# Reshaping a minibinder against a Micromonosporaceae transcriptional regulator

The starting design is an 87-residue helical minibinder that lays its fourth helix across the target, a transcriptional regulator from Micromonosporaceae. Its first helix and the following loop cover one target tryptophan, while its third and fourth helices meet another.

Target sequence: MAETLTALHGPTEGTVTLPRHLDWSGQAEYDLDRPARLASMYKVVLTEASTAEDLHTWLDADLLRRLWPTLWLPPQLRQRWEEAFPELAATRSNAA

Starting design: SSAIAAAILAEFDGLLPSYPNKRAARDFSRFKRRVLRHEFGRIRTEEQLKARGRRFLSGIKDEDEFDEAATLVVLFVARYRRLRRAQ

Predicted complex (target, then binder):
Amino acid sequence: MAETLTALHGPTEGTVTLPRHLDWSGQAEYDLDRPARLASMYKVVLTEASTAEDLHTWLDADLLRRLWPTLWLPPQLRQRWEEAFPELAATRSNAA
Amino acid sequence: SSAIAAAILAEFDGLLPSYPNKRAARDFSRFKRRVLRHEFGRIRTEEQLKARGRRFLSGIKDEDEFDEAATLVVLFVARYRRLRRAQ
Repeated sequence: MAETLTALHGPTEGTVTLPRHLDWSGQAEYDLDRPARLASMYKVVLTEASTAEDLHTWLDADLLRRLWPTLWLPPQLRQRWEEAFPELAATRSNAA
Repeated sequence: SSAIAAAILAEFDGLLPSYPNKRAARDFSRFKRRVLRHEFGRIRTEEQLKARGRRFLSGIKDEDEFDEAATLVVLFVARYRRLRRAQ
């Protein structure tokens, strides 16, 4: 089966607050209209998610595709996600 | 656990020069030197490591700086968690 991002229908704008199991560091409120905050929330969710529902609830497919080439992630984490969702690897080959 | 910490620290030393927010990268380097160097032998659990991270981060007052430094601390703890589970 092809892995796709179509199940990701999280918020794309406004202010959201992540649940504690995803954000333990002390600032769980994110203003998605601020690009730096949006990127930080995505890194946190990609790092801390433990279920498919965590991803479906908090990440949006289009935003993830747009952010992916520029998100700073350790290589091992990036590789794990690209293995699970091969279309993310394609976003990096298209970002010339 | 000490070998795991050393491996992750070496990994992050190689990655941090590329982190876009240089102030946060310096904050994380300070976290490594002051918290991990002095206390890592006493840290036995992920929750203890998180507590050290939270305490360090609480000293950062600028919201954007906090956010970027917290991202690095969160990534470090997640890497520790995964390597612990691989043993």

All structures and binding outcomes here are computer predictions, not measurements. Each design is compared with its parent, the best design so far.

## P20L + V77A

Binder Pro20 rests on target Trp72, and binder Val77 on target Trp24. What happens when both change?

The modelled interface deteriorates sharply, and no reliable pose emerges. Losing proline's rigidity or valine's bulk could be responsible. The starting design remains the parent.

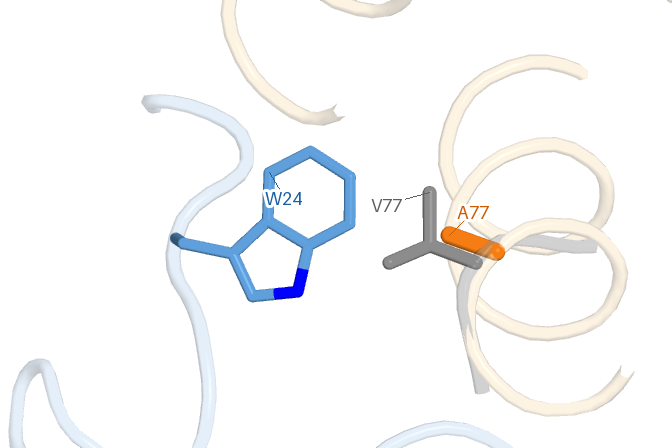
V77A beside target Trp24, with old side chains gray, new ones orange and target residues blue. Only one of the repeated predictions is pictured each time, with dashes for its possible hydrogen bonds; the text goes by what most predictions agree on, which may be fewer bonds.

## Y19F + V74L

Binder Tyr19 touches target Trp72, while Val74 meets the target's Trp24, Thr47 and Glu48. How does dropping a hydroxyl and lengthening the valine fare?

The pair is predicted to improve binding and is kept. Phe19 stays on Trp72, Leu74 trades Thr47 for Val44, and binder Glu68 gains a salt bridge to target Lys43. Leucine may fill the hydrophobic patch better, though neither mutation is isolated.

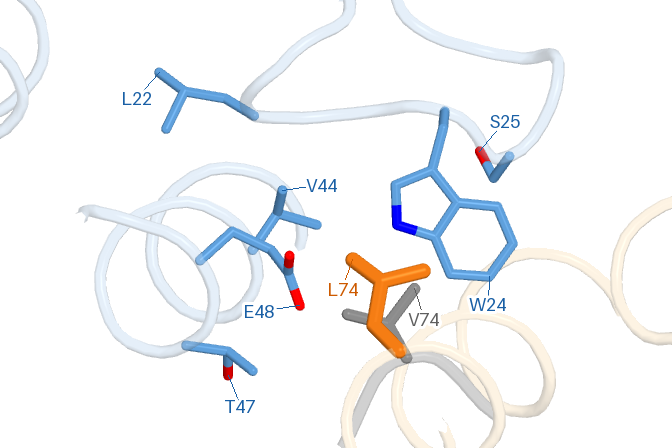
V74L among target Trp24, Val44, Thr47 and Glu48.

## T71L

Binder Thr71 lies against target Lys43 and Trp72. Does leucine suit this spot?

It comes out ahead in the prediction and joins the parent. Leu71 keeps both contacts and adds target Val44 and Thr47, probably burying nonpolar surface that the short, polar threonine cannot reach.

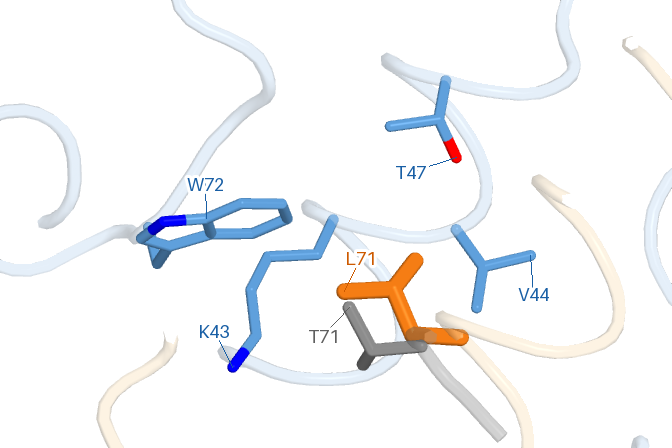
T71L with target Lys43, Val44, Thr47 and Trp72.

## K50R + D64I + F66Y

Binder Lys50 leans on target Trp24, Asp64 grazes target Ala36, and Phe66 lies against target Ser25 and Gln27. What follows from changing all three?

The modelled interface improves, and all three carry forward. Arg50 stays on Trp24, Ile64 has no stable partner, and Tyr66 hydrogen-bonds to the Ser25 backbone. That bond may help, but the credit cannot be divided.

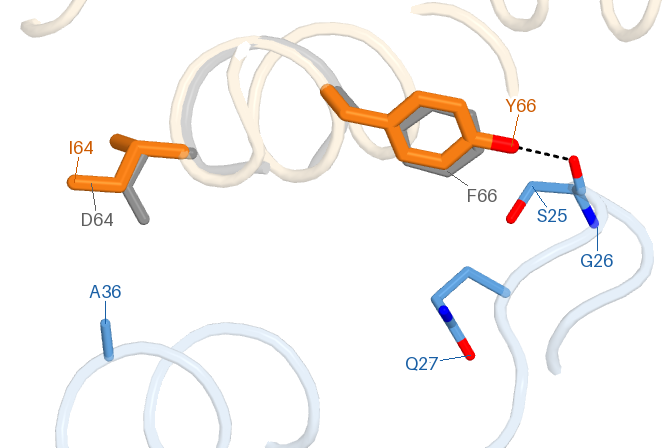
F66Y and D64I with target Ser25, Gly26, Gln27 and Ala36.

## E47R

Binder Glu47 makes no lasting target contact. Can its charge be reversed?

The predicted effect is strongly negative, with no dependable pose. Contacts do not explain this, although repulsion from nearby target Arg20 is possible.

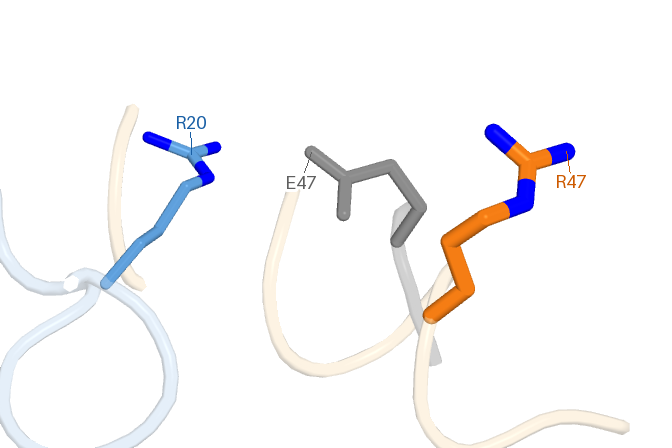
E47R near target Arg20.

## F19M + R54Y + L74H

Binder Phe19 touches target Trp72, Arg54 touches target Trp24 near the like-charged Arg20, and Leu74 meets the target's Trp24, Val44 and Glu48. How do these replacements fare?

They come out far behind in the prediction. Met19 keeps Trp72, Tyr54 shifts to target Ser25 and Gly26, and His74 hydrogen-bonds to target Asp23, Trp24 and Glu48. However, binder Leu71 loses Val44 and Leu75 loses Trp72, suggesting that the polar bonds do not repay disturbed packing.

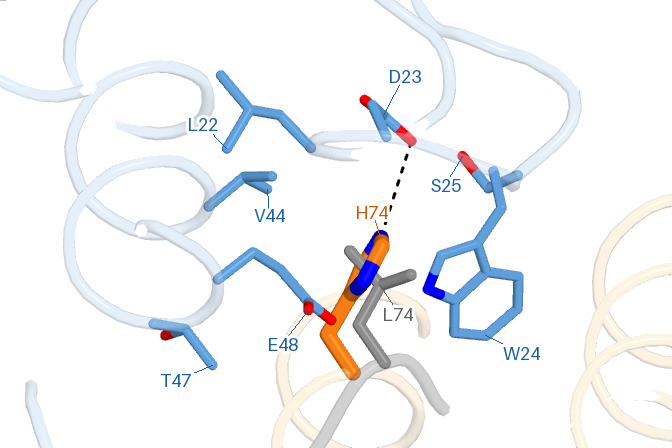
L74H among target Asp23, Trp24, Val44 and Glu48.

## E63D + Y66S

Binder Glu63 forms a salt bridge with target Arg34, and Tyr66 engages target Ser25 and Gln27. Will shorter side chains serve?

The modelled interface deteriorates. Asp63 keeps the bridge and Ser66 hydrogen-bonds to Gln27, but the ring's packing and backbone bond vanish, as does binder Leu71's contact with target Val44. Lost packing is a plausible cause.

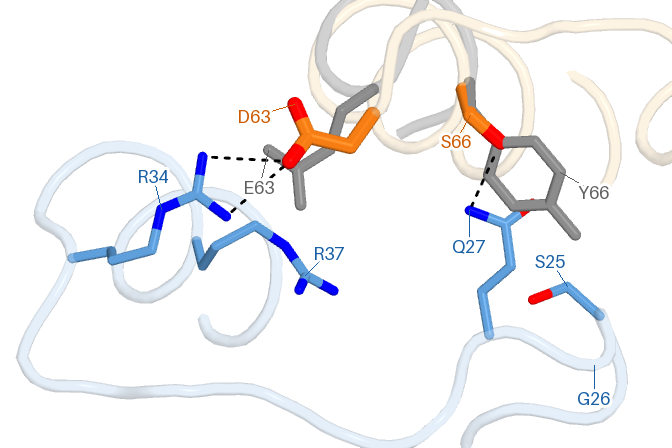
Y66S and E63D with target Ser25, Gln27, Arg34 and Arg37.

## F19L + R50E + V77S

Binder Phe19 covers target Trp72, while Arg50 and Val77 flank target Trp24. What do leucine, glutamate and serine bring?

Together they are predicted to impair binding severely. All three tryptophan contacts persist, and Glu50 adds a salt bridge to target Arg20. The contacts give no clear explanation, though Leu19 and Ser77 may bury less surface.

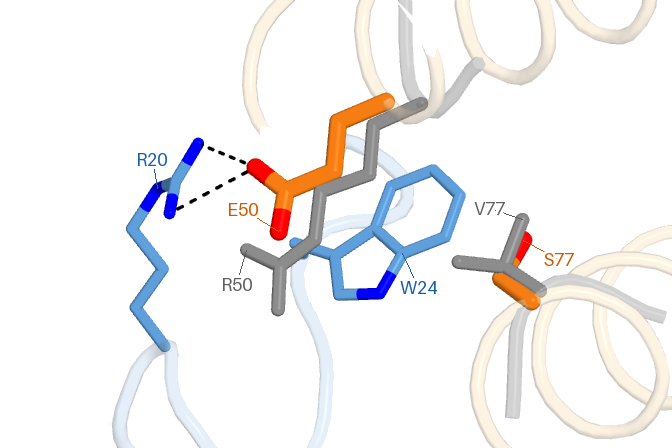
R50E and V77S with target Arg20 and Trp24.

## E63P + L74A

Binder Glu63 pairs with target Arg34, and Leu74 sits among the target's Trp24, Val44 and Glu48. What do proline and alanine do here?

The modelled interface deteriorates greatly. Pro63 loses the bridge, Ala74 reaches only Glu48, and several other contacts lapse. Alanine probably leaves a cavity, and proline may also disturb the helix.

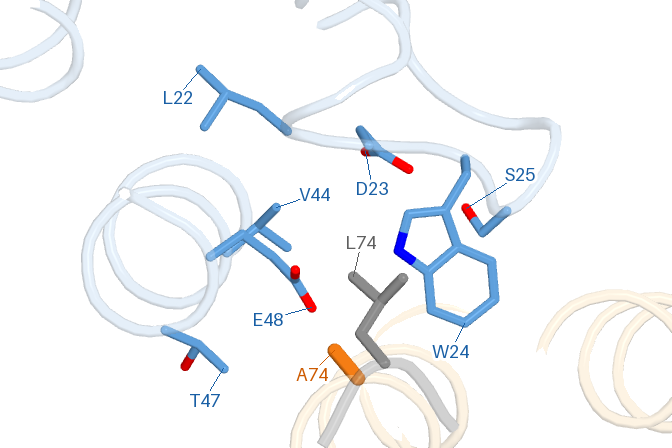
L74A with target Trp24, Val44 and Glu48.

## F19W + R50F

Binder Phe19 and Arg50 touch target Trp72 and Trp24, respectively. Is more aromatic surface useful?

The predicted effect is heavily negative, and the binding mode becomes uncertain. Either ring might crowd its site, or Arg50's charge might be missed.

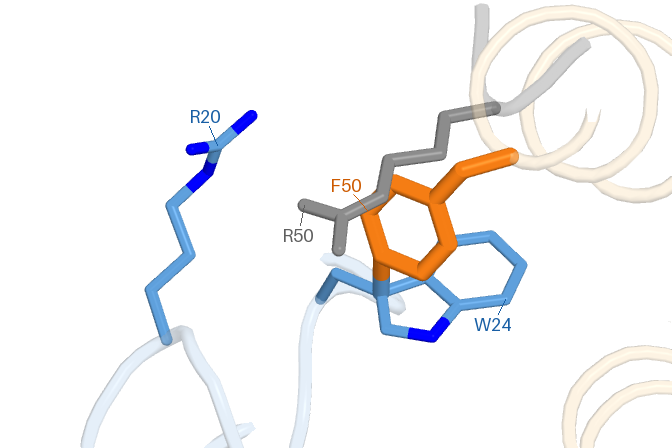
R50F near target Arg20 and Trp24.

## R50K + L57F

Binder Arg50 contacts target Trp24, and Leu57 contacts target Ser25. How does restoring lysine while enlarging the leucine fare?

This design falls far behind in the prediction, without a trustworthy pose. Earlier parents dock with Lys50, so suspicion falls on Phe57.

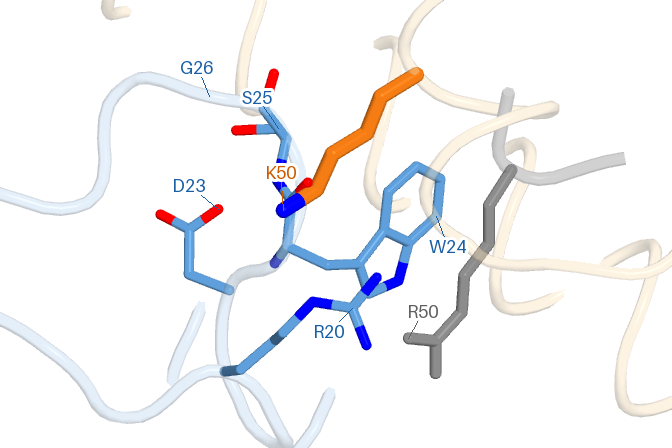
R50K overlaid on the parent's pose, with target Arg20, Asp23 and Trp24.

## L74I

Binder Leu74 nestles against the target's Trp24, Val44 and Glu48. Can its isomer stand in?

Isoleucine is predicted to impair binding. It keeps those partners, but binder Leu71 loses Val44. Branching closer to the backbone may subtly shift how the helix sits.

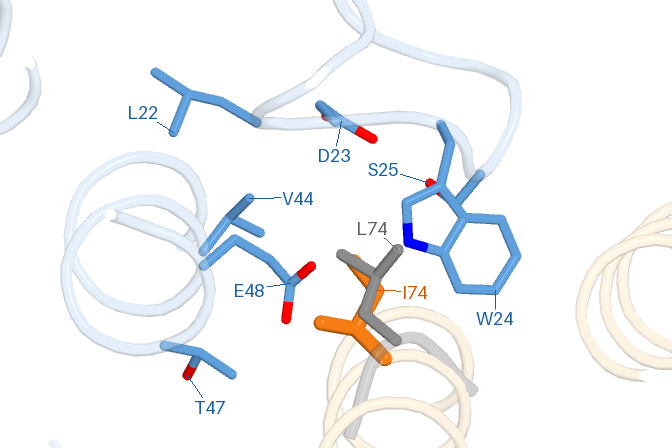
L74I among target Trp24, Val44, Thr47 and Glu48.

## L57F

Binder Leu57 rests on target Ser25. What does phenylalanine do alone?

The modelled interface deteriorates drastically, again with no reliable pose. This mutation therefore suffices to explain the R50K + L57F result. The ring may crowd the target loop or the binder's own helices.

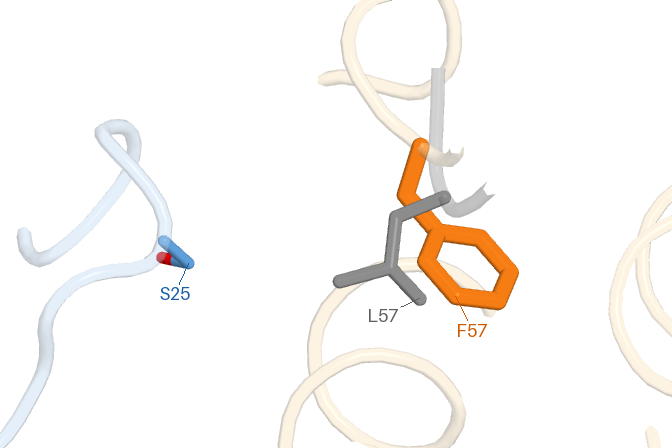
L57F beside target Ser25.

## L15I + E47M + E63S

Binder Leu15 spans the target's Trp72, Pro74 and Pro75, Glu47 has no stable partner, and Glu63 pairs with target Arg34. What follows from reshaping the leucine and removing both acids?

The predicted effect is severely negative, leaving the pose unresolved. Altered packing and lost negative charge are both possible causes.

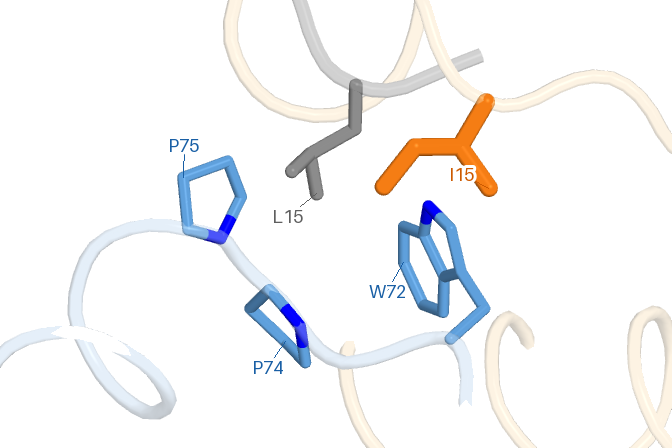
L15I overlaid on the parent's pose, with target Trp72, Pro74 and Pro75.

## L15M + P20R + L75A

Binder Leu15, Pro20 and Leu75 all touch target Trp72, and both leucines also meet target Pro74. How does this cluster respond to change?

It comes out far behind in the prediction, with no convincing placement. The mutations probably dismantle the hydrophobic cover over Trp72.

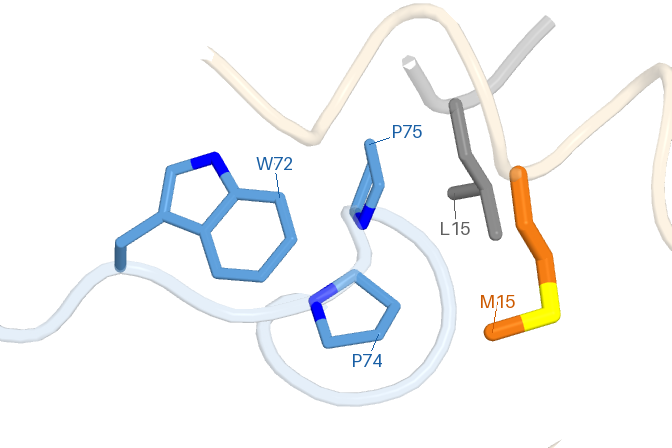
L15M with target Trp72, Pro74 and Pro75.

## R37E + Y66F + L74I

Binder Arg37 has no lasting target contact, Tyr66 bonds to the target's Ser25 backbone, and Leu74 meets the target's Trp24, Val44 and Glu48. What is the combined effect?

The modelled interface is about as good as before, and the parent stays. Phe66 lacks the hydrogen bond but lies against target Ser25 and Gln27, while Ile74 keeps its partners. Binder Glu63 gains a backbone hydrogen bond to Gln27 and a salt bridge to target Arg37, perhaps offsetting the cost of L74I.

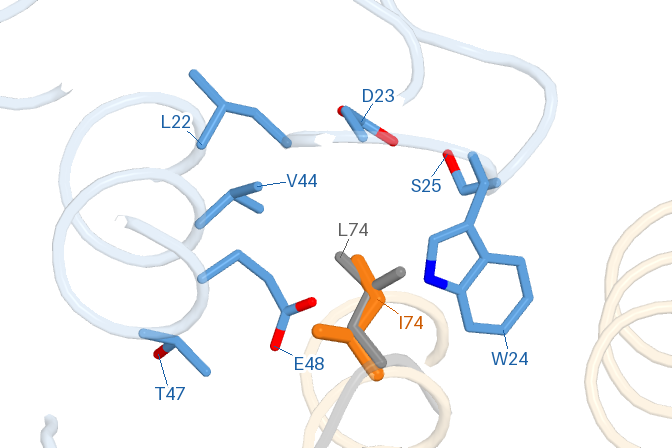
L74I with target Trp24, Ser25, Val44 and Glu48.

## L15A + D67E + A70V

Binder Leu15 covers the target's Trp72, Pro74 and Pro75. Asp67 bonds to target Arg37 and Ser40, and Ala70 skims target Ser25. What if the first shrinks and the others grow?

This is predicted to impair binding greatly, and no clear pose forms. Lost packing, a misplaced carboxylate or crowding could each contribute.

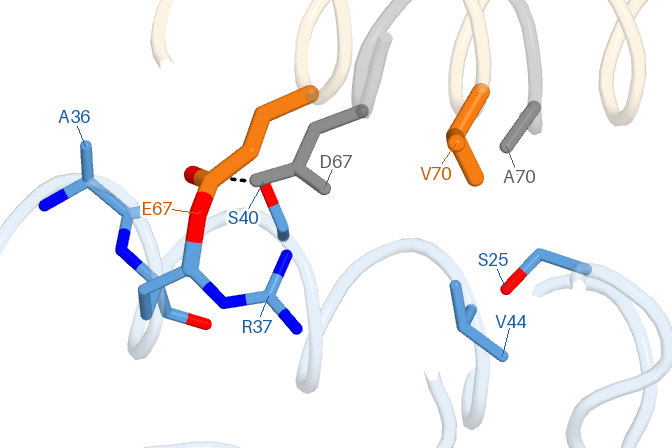
D67E and A70V with target Ser25, Arg37, Ser40 and Val44.

## L15M + E68F

Binder Leu15 touches the target's Trp72, Pro74 and Pro75, while Glu68 pairs with target Lys43. How do methionine and phenylalanine compare?

The predicted effect is strongly negative. Met15 retains only Trp72, and Phe68 merely brushes Lys43. Losing both the proline contacts and the salt bridge probably explains the drop.

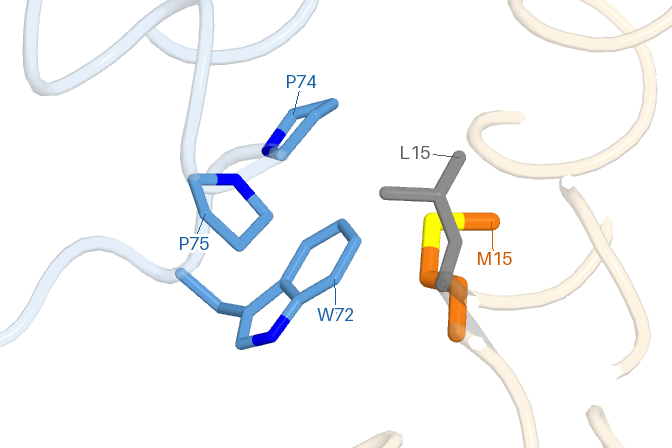
L15M beside target Trp72, Pro74 and Pro75.

## What this target wants from a binder

The best design carries Y19F + K50R + D64I + F66Y + T71L + V74L. It comes out far ahead of the start in the prediction, with a confidently modelled interface.

Final design: SSAIAAAILAEFDGLLPSFPNKRAARDFSRFKRRVLRHEFGRIRTEEQLRARGRRFLSGIKDEIEYDEAALLVLLFVARYRRLRRAQ

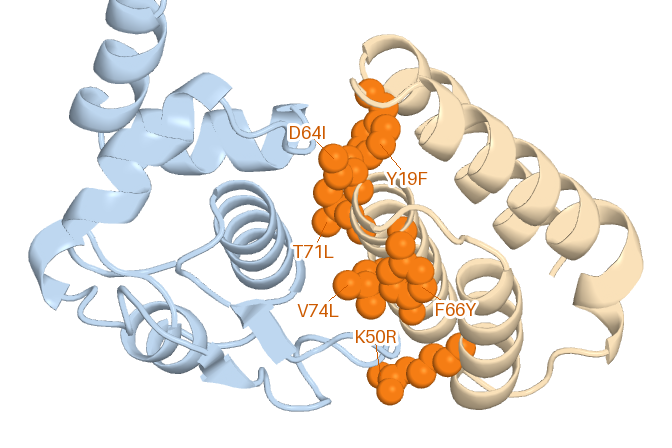
The final complex, with the target pale blue, the binder pale orange and side chains that differ from the start as orange spheres.

The predictions favor a hydrophobic center, with leucines at binder positions 71 and 74 reaching target Val44. These two have the most direct support, from single mutations. Binder Leu15, Phe19, Pro20 and Leu75 cover target Trp72, while Arg50, Leu74 and Val77 meet target Trp24.

Around this center, the predictions favor a ring at binder position 66 against the target's Ser25–Gln27 loop. They also favor acids at binder positions 63, 67 and 68, facing target Arg34, Arg37 and Lys43, though this evidence comes from combined mutations.

They argue against arginine at binder position 47, phenylalanine at 57 and, less firmly, small or polar side chains at 74 and 77. Extra hydrogen bonds or salt bridges appear a poor trade when they cost close nonpolar packing.